# Tuning an antibody Fv against a CI repressor

The target is a CI repressor from Paracoccaceae, possibly a single domain of it: MSYVAKIIAVFGGVRPMARTIGQPVSTVQSWKDRESIPDECKVEVLLCANRLGLGIVREDFFPTLPEDQQGAA

The starting binder is an antibody Fv with a heavy and a light chain: VH: EVQLVQSGAEVKKPGESLKISCKGSGYTFTSYNIGWVRQMPGKGLEWMGFIHPEFSVTNYAPSFQGQVTISADKSISTAYLQWSSLKASDTAMYYCARQERDDDYNYWDSWGQGTLVTVSS VL: DIQMTQSPSSLSASVGDRVTITCRASQSSDGLYAWYQQKPGKAPKLLIYAASSLQSGVPSRFSGSGSGTDFTLTISSLQPEDFATYYCQQQDAPYLTFGQGTKVEIK

Modelled complex:
């Protein structure tokens, strides 16, 4: 499950997200397909979610670390 | 076959709490948003909000924010709508519905049978 | 906030009539809308999604059209089972908005 899928779910889907953040649907679909939001877009997504009280935090933009790497500290 | 089965009708007094349920079957429960819709007697449909059961992410319509709680227990494929203190104006039919899995659109293809909530002195 | 206005709020029609229901949104939704049918005592049923796509199992006499702020549901030849209340729905991201409903009655 990609971090992009969770963020899209918070906005209610690809098309609702695109309308809410002011991006073309094709752009948000591309993020979903690549499982990555460009770094320059992450701030705008986060700010938009904060204005709407959607509960997205900075940590939501990182993929989940593999279990064996979480203990390497 | 997709089914959403809601808990039975409720008769309550103002000030009482209530939690009604919506159990999904015939599909992967955690992959679909569950929304709640209010219909007051003789009135139209009002969207209340939804939950994504995998992430426990909720969205509420502004007029319902802080008035109800939407939750889910994914271990039993069940979503809930909850009031801490009912008012007479909460008297209505309440439907749950499943959002179609197509991420491109926000429409509701499967609906529960409804739960009638009556709040009177 | 997107506000939805359906026209008419009610209508009377005969079997075989062509019926048109219009929904007007205060802002364009980029195709994020649907039409639902509700009979008394029953849950709503999805008819049309994505502006003009027919939901599986819905008769072809139902059609949807429109773009921008104006959407139309058409029943080309009204049948006895079509007497119901019809609602448009639009995404007002991240929220949803229903129209107030159009009641279609016999005669």
């Amino acid at each position: 499950m990609s971090y992009v899928a969770k963020i899209i779910a918070v906005f209610g889907g690809v098309r609702p997200m695109a309308r809410t953040i002011g991006q073309p649907v094709s752009t948000v679909q591309s993020w979903k397909d690549r499982e990555s939001i460009p770094d320059e877009c992450k701030v705008e997504v986060l700010l938009c979610a904060n204005r709407l009280g959607l509960g997205i935090v900075r940590e939501d933009f990182f993929p989940t670390l593999p279990e064996d790497q979480q203990g390497a500290a | 076959e997709v089914q959403l089965v809601q808990s039975g009708a409720e008769v309550k007094k103002p000030g009482e709490s209530l939690k009604i349920s919506c159990k999904g079957s015939g599909y992967t429960f955690t992959s679909y948003n569950i929304g709640w819709v209010r219909q007051m007697p003789g009135k139209g449909l009002e969207w209340m909000g939804f939950i994504h059961p995998e992430f426990s992410v909720t969205n509420y319509a502004p007029s319902f924010q802080g008035q109800v709680t939407i939750s889910a227990d994914k271990s039993i494929s069940t979503a809930y709508l909850q009031w801490s203190s009912l008012k007479a104006s909460d008297t209505a039919m309440y439907y749950c519905a499943r959002q179609e899995r197509d991420d491109d659109y926000n429409y509701w293809d499967s609906w529960g049978q409804g739960t009638l909530v009556t709040v009177s002195s | 906030d997107i506000q939805m206005t359906q026209s008419p709020s009610s209508l009377s029609a005969s079997v075989g009539d062509r019926v048109t229901i219009t929904c007007r949104a205060s802002q364009s939704s980029d195709g994020l809308y649907a039409w639902y049918q509700q009979k008394p005592g029953k849950a709503p049923k999805l008819l049309i999604y994505a502006a003009s796509s027919l939901q599986s199992g819905v008769p072809s006499r139902f059609s949807g059209s429109g773009s921008g702020t104006d959407f139309t549901l058409t029943i080309s030849s009204l049948q006895p089972e079509d007497f119901a209340t019809y609602y448009c729905q639009q995404q007002d991201a991240p929220y949803l908005t229903f129209g107030q409903g159009t009641k279609v009655e016999i005669k």

The site includes a helical stretch from target Ala5 to Phe11, a loop at Gly12, a helix carrying Arg15, Pro16 and Arg19, and Leu52 farther along. Initially, the heavy chain covers the first stretch, the light chain meets Pro16, Arg19 and Leu52, and both touch Arg15.

None of these binders has been made or assayed; all structures and binding effects are computed. Numbering is sequential along each chain, and antibody residues are labelled heavy or light. Each candidate modifies the incumbent, the best design so far.

## 1. Light 91, 94 and 95

Q: In CDR-L3, light Gln91 grazes target Pro16, while light Pro94 rests on target Leu52 and light Tyr95 brushes it. Is predicted binding lost with light Gln91Asn + Pro94Val + Tyr95Phe?

A: No, it's gained, and this candidate becomes the incumbent. Light Val94 packs against target Phe11, Pro16, Leu52 and Leu54, light Phe95 settles on Leu52, and light Asn91 still only grazes Pro16. Better coverage of this hydrophobic patch probably helps, though the changes share the credit.

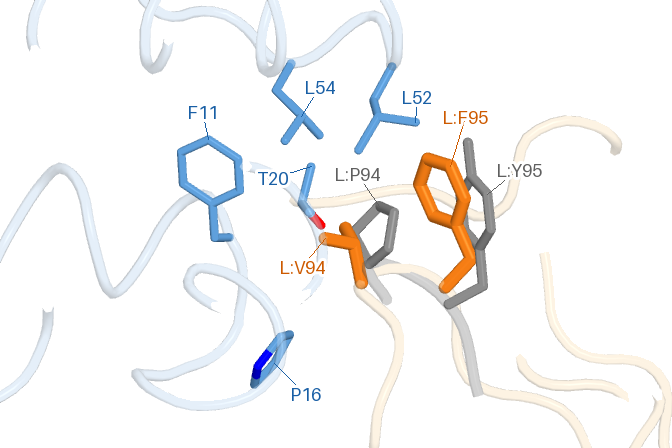
Light Pro94Val + Tyr95Phe near target Phe11, Pro16, Leu52 and Leu54, with old side chains gray, new ones orange and target residues blue. In every panel, a dashed line is a polar contact in that particular model; some don't hold up in repeat predictions, and the text doesn't count them.

## 2. Heavy 55 and 108

Q: Heavy Phe55, in CDR-H2, lies against target Met1, Ala5, Lys6 and Ala9; heavy Trp108, in CDR-H3, has no stable contact. Does heavy Phe55Leu + Trp108Phe retain, exceed or fall short of the incumbent's predicted binding?

A: It exceeds it, and both changes stay. Heavy Leu55 keeps target Met1 and Lys6, while heavy Phe108 remains off the target. Heavy Val57 picks up target Ala9, and light Asp92 replaces light Leu32 against target Arg15. The smaller leucine may let its loop sit better.

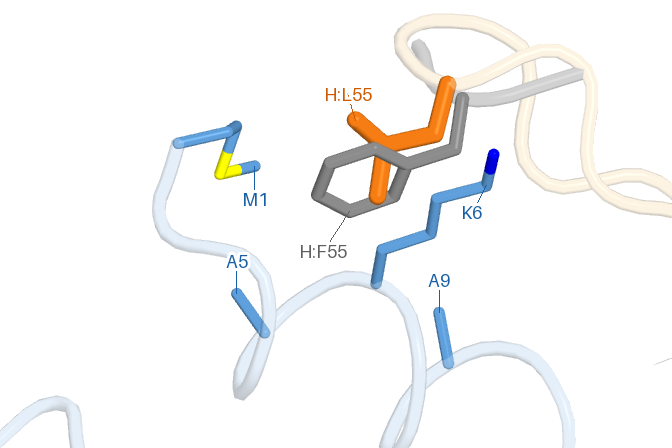
Heavy Phe55Leu beside target Met1, Ala5, Lys6 and Ala9.

## 3. Heavy 55 and 103

Q: Heavy Leu55 touches target Met1 and Lys6. Heavy Asp103, paired with target Lys32 at the start, now has no steady partner. Is heavy Leu55Arg + Asp103Gly predicted to bind more tightly than the incumbent?

A: No, far less tightly. Heavy Arg55 loses hold of the target, heavy Gly103 only skims target Gly12 and Gly13, and light-chain hydrogen bonds to target Arg15 and Arg19 disappear. A positive charge probably sits poorly beside target Lys6.

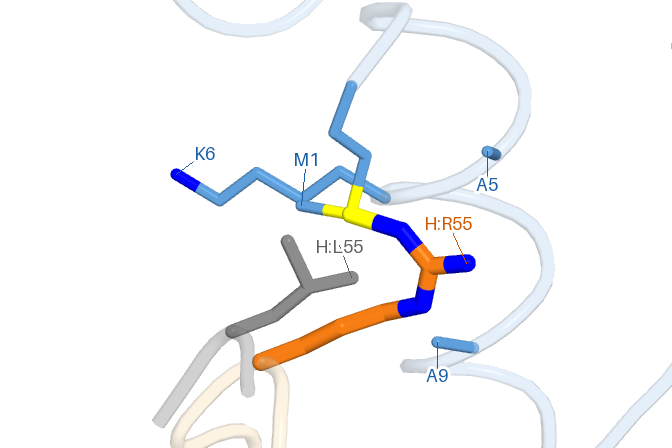
Heavy Leu55Arg with target Met1, Ala5, Lys6 and Ala9.

## 4. Heavy 104, light 31 and 95

Q: Heavy Asp104 forms a salt bridge with target Arg15, which light Gly31 grazes; light Phe95 covers target Leu52 and Leu54. Is predicted binding lost with heavy Asp104Gln + light Gly31Pro + light Phe95Asp?

A: Yes, it declines sharply. Heavy Gln104 hydrogen-bonds to target Arg15, but light Pro31 and Asp95 make no lasting contact, and light Val94 leaves target Phe11 and Pro16. Bringing a carboxylate to the leucine patch is a likely cost.

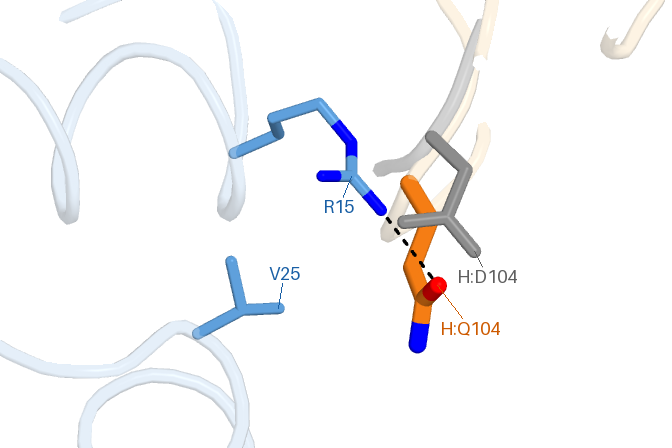
Heavy Asp104Gln with target Arg15 and Val25.

## 5. Heavy 55, light 31 and 92

Q: Heavy Leu55 contacts target Met1 and Lys6. Light Gly31 brushes target Arg15, and light Asp92 forms salt bridges with both Arg15 and Arg19. Where does heavy Leu55Val + light Gly31Arg + light Asp92Glu stand against the incumbent in predicted binding?

A: It falls short. Heavy Val55 keeps both partners, but light Glu92 bridges only to target Arg19. Light Arg31 lands near target Arg15, where like charges presumably repel.

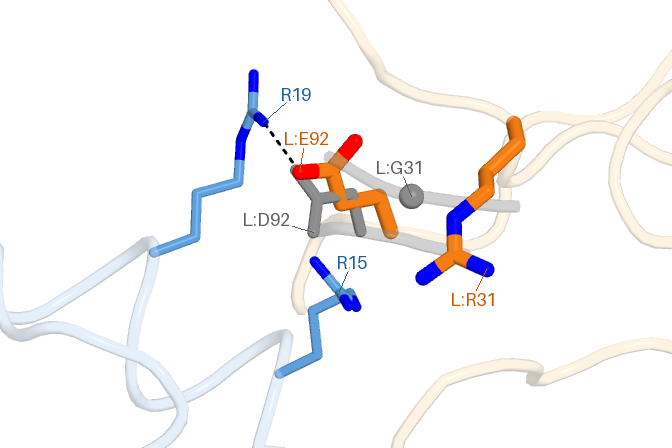
Light Asp92Glu + Gly31Arg near target Arg15 and Arg19.

## 6. Heavy 101, light 31 and 94

Q: Heavy Arg101 has no steady contact, light Gly31 skims target Arg15, and light Val94 fills the hydrophobic patch. Is heavy Arg101Asn + light Gly31Tyr + light Val94Ala expected to bind more tightly?

A: No, less tightly. Light Tyr31 gains packing on target Arg15 and Pro16, and heavy Asn101 stays clear. Light Ala94 keeps target Phe11 and Leu54 but drops Pro16 and Leu52, suggesting that a methyl group cannot span the patch.

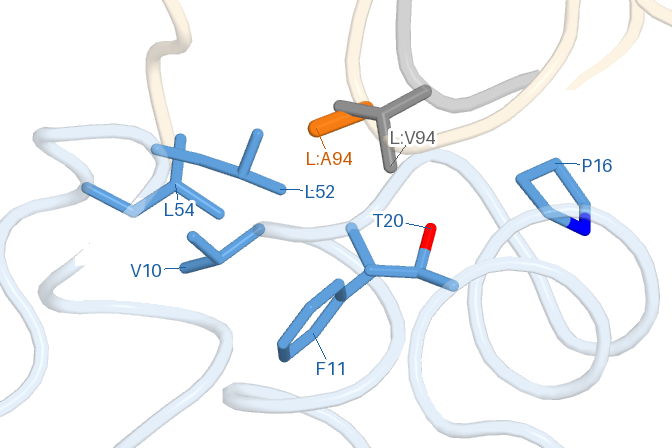
Light Val94Ala among target Phe11, Pro16, Leu52 and Leu54.

## 7. Heavy 55 and light 95

Q: Heavy Leu55 sits on target Met1 and Lys6, and light Phe95 on target Leu52 and Leu54. Is predicted binding lost with heavy Leu55Pro + light Phe95Trp?

A: Yes, heavily. Heavy Pro55 keeps both contacts, but light Trp95 holds only target Leu52, and light Val94 slips off target Pro16. The larger ring may crowd its neighbor, or proline may strain CDR-H2.

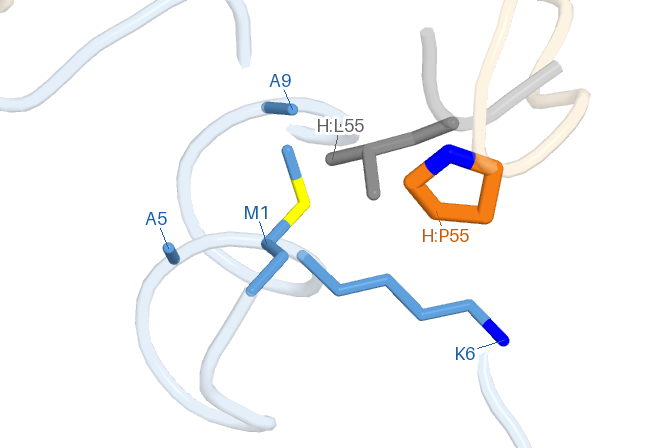
Heavy Leu55Pro beside target Met1, Ala5, Lys6 and Ala9.

## 8. Heavy 55 and light 95 again

Q: The same residues start from the same contacts. Does heavy Leu55Phe + light Phe95Tyr, restoring both originals, retain, exceed or fall short of the incumbent's predicted binding?

A: It falls short. Heavy Phe55 regains target Ala5 and Ala9, while heavy Val57 loses Ala9. Light Tyr95 trades its leucine packing for a hydrogen bond to the backbone of target Leu52, possibly a poor exchange on so nonpolar a surface.

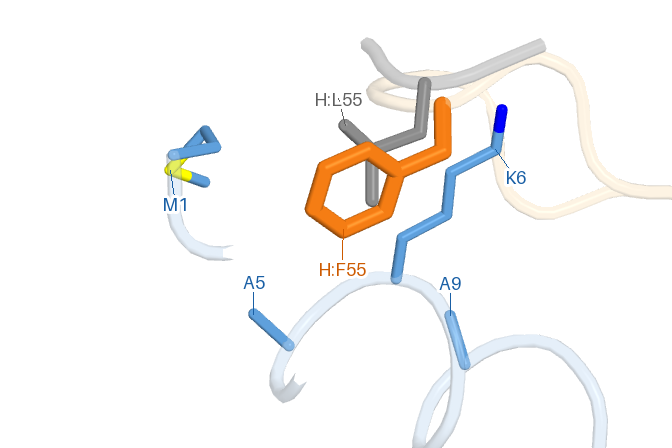
Heavy Leu55Phe against target Met1, Ala5, Lys6 and Ala9.

## 9. Heavy 57 and 106, light 94

Q: Heavy Val57 packs against target Lys6, Ala9 and Val10, heavy Asn106 hydrogen-bonds to the backbone of target Gly12, and light Val94 occupies the hydrophobic patch. Is heavy Val57Gly + heavy Asn106Ser + light Val94His predicted to bind more tightly?

A: No, far less tightly. The complex cannot be modelled reliably, so there are no new contacts to read. Disturbing several anchors together is a plausible cause.

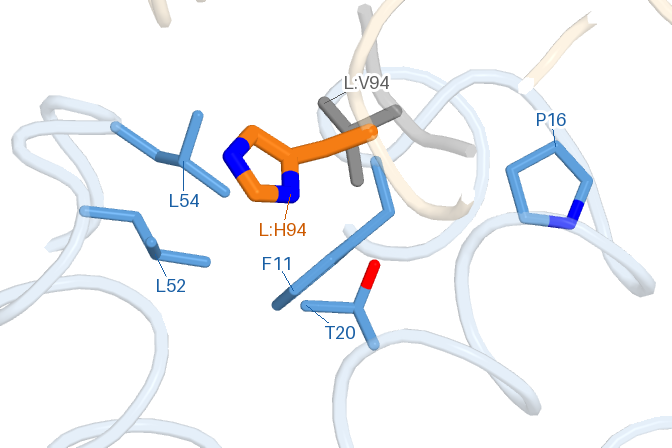
Light Val94His with target Phe11, Pro16, Leu52 and Leu54.

## 10. Heavy 104 and light 31

Q: Heavy Asp104 pairs with the charge of target Arg15, and light Gly31 just reaches that arginine. Is predicted binding lost with heavy Asp104Asn + light Gly31Asp?

A: No, it's roughly preserved, and the incumbent stays. Heavy Asn104 packs against target Arg15 without a salt bridge, and light Asp31 finds no partner. The bridge seems dispensable, unless the new aspartate compensates from a distance.

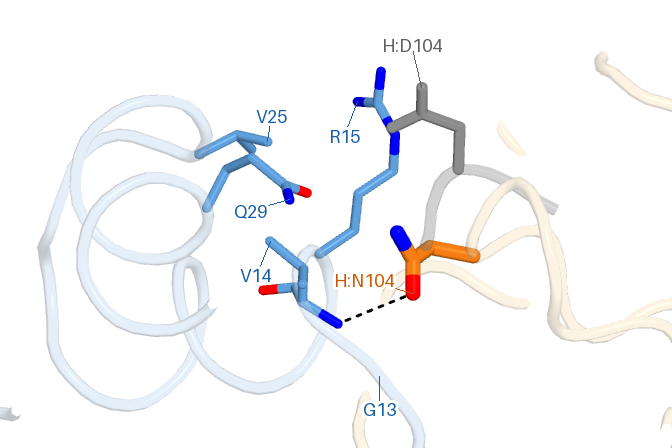
Heavy Asp104Asn near target Gly13, Val14 and Arg15.

## 11. Heavy 103 and light 92

Q: Heavy Asp103 has no stable contact, while light Asp92 bridges target Arg15 and Arg19. How does heavy Asp103Met + light Asp92Lys compare with the incumbent in predicted binding?

A: It falls far short. The binder shifts, light Lys92 disengages, heavy Met103 merely brushes target Arg15, and heavy Asn106 loses its bond to target Gly12. The arginines probably repel the lysine.

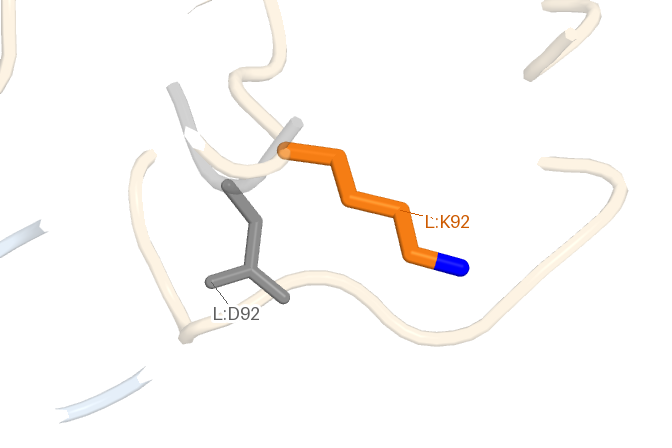
Light Asp92Lys, with the old binder laid onto the new pose and no target residue close enough to draw.

## 12. Heavy 103, light 28 and 95

Q: Heavy Asp103 is unpaired, the backbone of light Ser28 hydrogen-bonds to target Arg19, and light Phe95 covers target Leu52 and Leu54. Is heavy Asp103Arg + light Ser28Thr + light Phe95Ile expected to bind more tightly?

A: No, less tightly. Light Thr28 keeps the backbone bond, and heavy Arg103 grazes target Arg15. Light Ile95 loses both leucines, hinting that this position needs the ring's reach as well as its hydrophobicity.

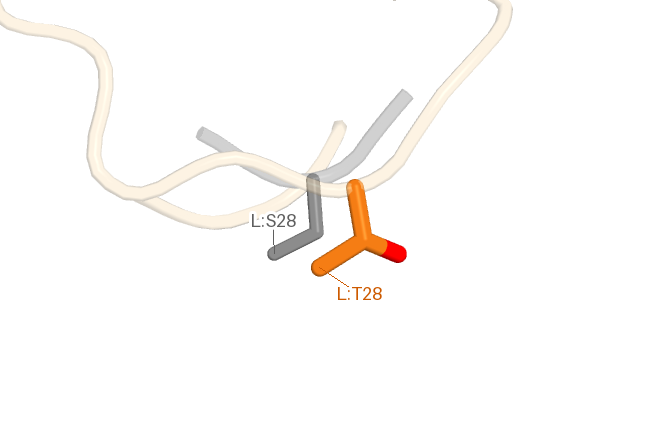
Light Ser28Thr, with no target residue near enough to show.

## 13. Light 29 and 92

Q: Light Ser29, in CDR-L1, has no steady contact; light Asp92 makes its salt bridges to target Arg15 and Arg19. Is predicted binding lost with light Ser29Val + Asp92Ser?

A: No, it's gained, giving a new incumbent. Light Ser92 hydrogen-bonds to target Arg19, light Val29 brushes it, and light Leu32 returns to target Arg15. Exposed salt bridges often contribute little because water competes for the charges, which may be why these can go.

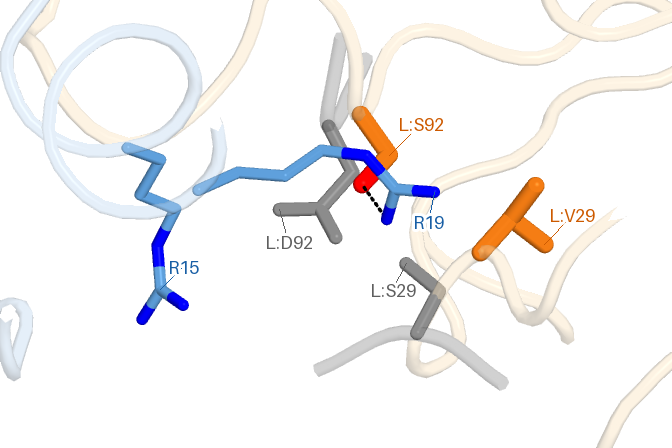
Light Asp92Ser + Ser29Val near target Arg15 and Arg19.

## 14. Light 92 and 94

Q: Light Ser92 bonds to target Arg19, and light Val94 spans target Phe11, Pro16, Leu52 and Leu54. Does light Ser92Glu + Val94Ala retain, exceed or fall short of the incumbent's predicted binding?

A: It falls far short. Light Ala94 holds only target Phe11, despite a new backbone hydrogen bond to it. Light Glu92 just skims target Thr20, and light Gln27 also loses its bond to target Arg19. Alanine again looks too small, and glutamate may be too long.

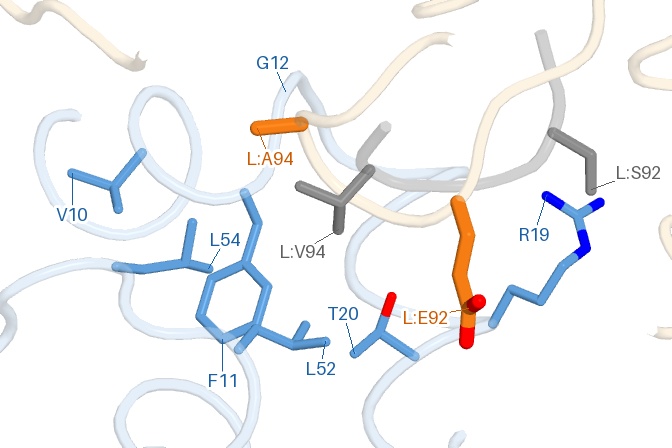
Light Val94Ala + Ser92Glu with target Phe11, Arg19, Thr20, Leu52 and Leu54.

## 15. Heavy 58 and 59, light 31

Q: Heavy Asn59 hydrogen-bonds to the backbone of target Val10; heavy Thr58 and light Gly31 now lack steady contacts. Is heavy Thr58Ile + heavy Asn59Gly + light Gly31Leu predicted to bind more tightly?

A: Yes, more tightly, and all three changes are kept. None of the new residues holds the target. Heavy Leu55 gains target Ala5, while heavy Phe50 leaves target Gly12. These contacts don't explain the improvement.

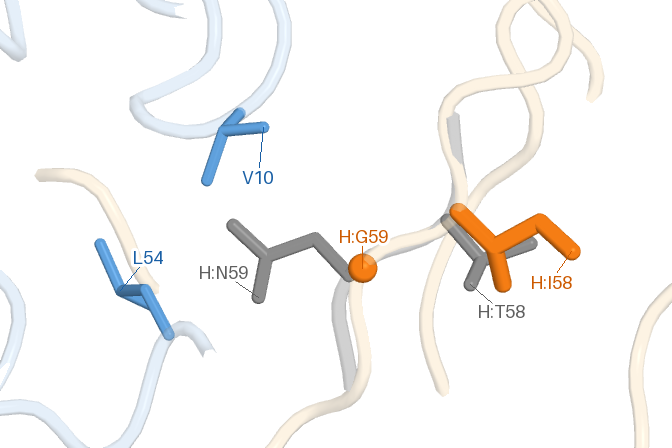
Heavy Asn59Gly + Thr58Ile with target Val10 and Leu54.

## What this target wants

Candidate 15 is the overall best, carrying the changes from candidates 1, 2 and 13 along with its own. Its modelled interface is confident, and it is predicted to bind far better than the start.

Final sequence: VH: EVQLVQSGAEVKKPGESLKISCKGSGYTFTSYNIGWVRQMPGKGLEWMGFIHPELSVIGYAPSFQGQVTISADKSISTAYLQWSSLKASDTAMYYCARQERDDDYNYFDSWGQGTLVTVSS VL: DIQMTQSPSSLSASVGDRVTITCRASQSVDLLYAWYQQKPGKAPKLLIYAASSLQSGVPSRFSGSGSGTDFTLTISSLQPEDFATYYCQQNSAVFLTFGQGTKVEIK

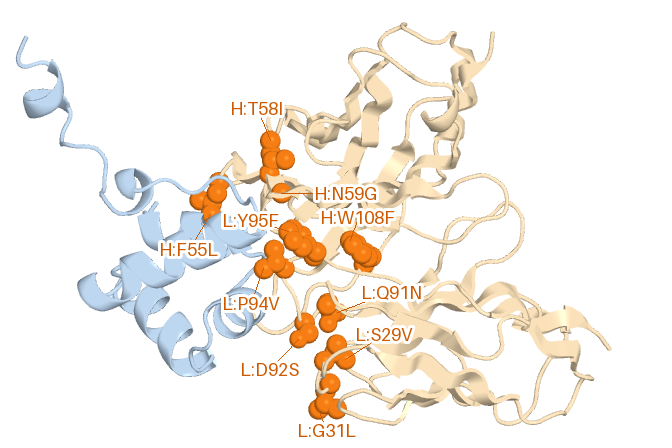
The final complex, with the target pale blue, the binder pale orange and side chains that differ from the start as orange spheres.

Because changes came in groups, each positional preference is an inference. The predictions favor well-fitted nonpolar side chains in two places. Light Val94 and Phe95 cover the patch of target Phe11, Pro16, Leu52 and Leu54. Heavy Leu55 and Val57, alongside heavy His52, cover target Met1 and the helix from Ala5 to Val10.

Elsewhere they favor neutral hydrogen bonds: heavy Asn106 to the backbone of target Gly12, and light Gln27, the light Ser28 backbone and a short, polar light Ser92 to target Arg19. Light Leu32 and heavy Asp104 pack against target Arg15, and asparagine appears tolerable at heavy 104.

The predictions disfavor added positive charge near target Lys6, Arg15 or Arg19, and glutamate at light 92. They also argue against alanine or histidine at light 94, and against every tested replacement for light Phe95 or heavy Leu55.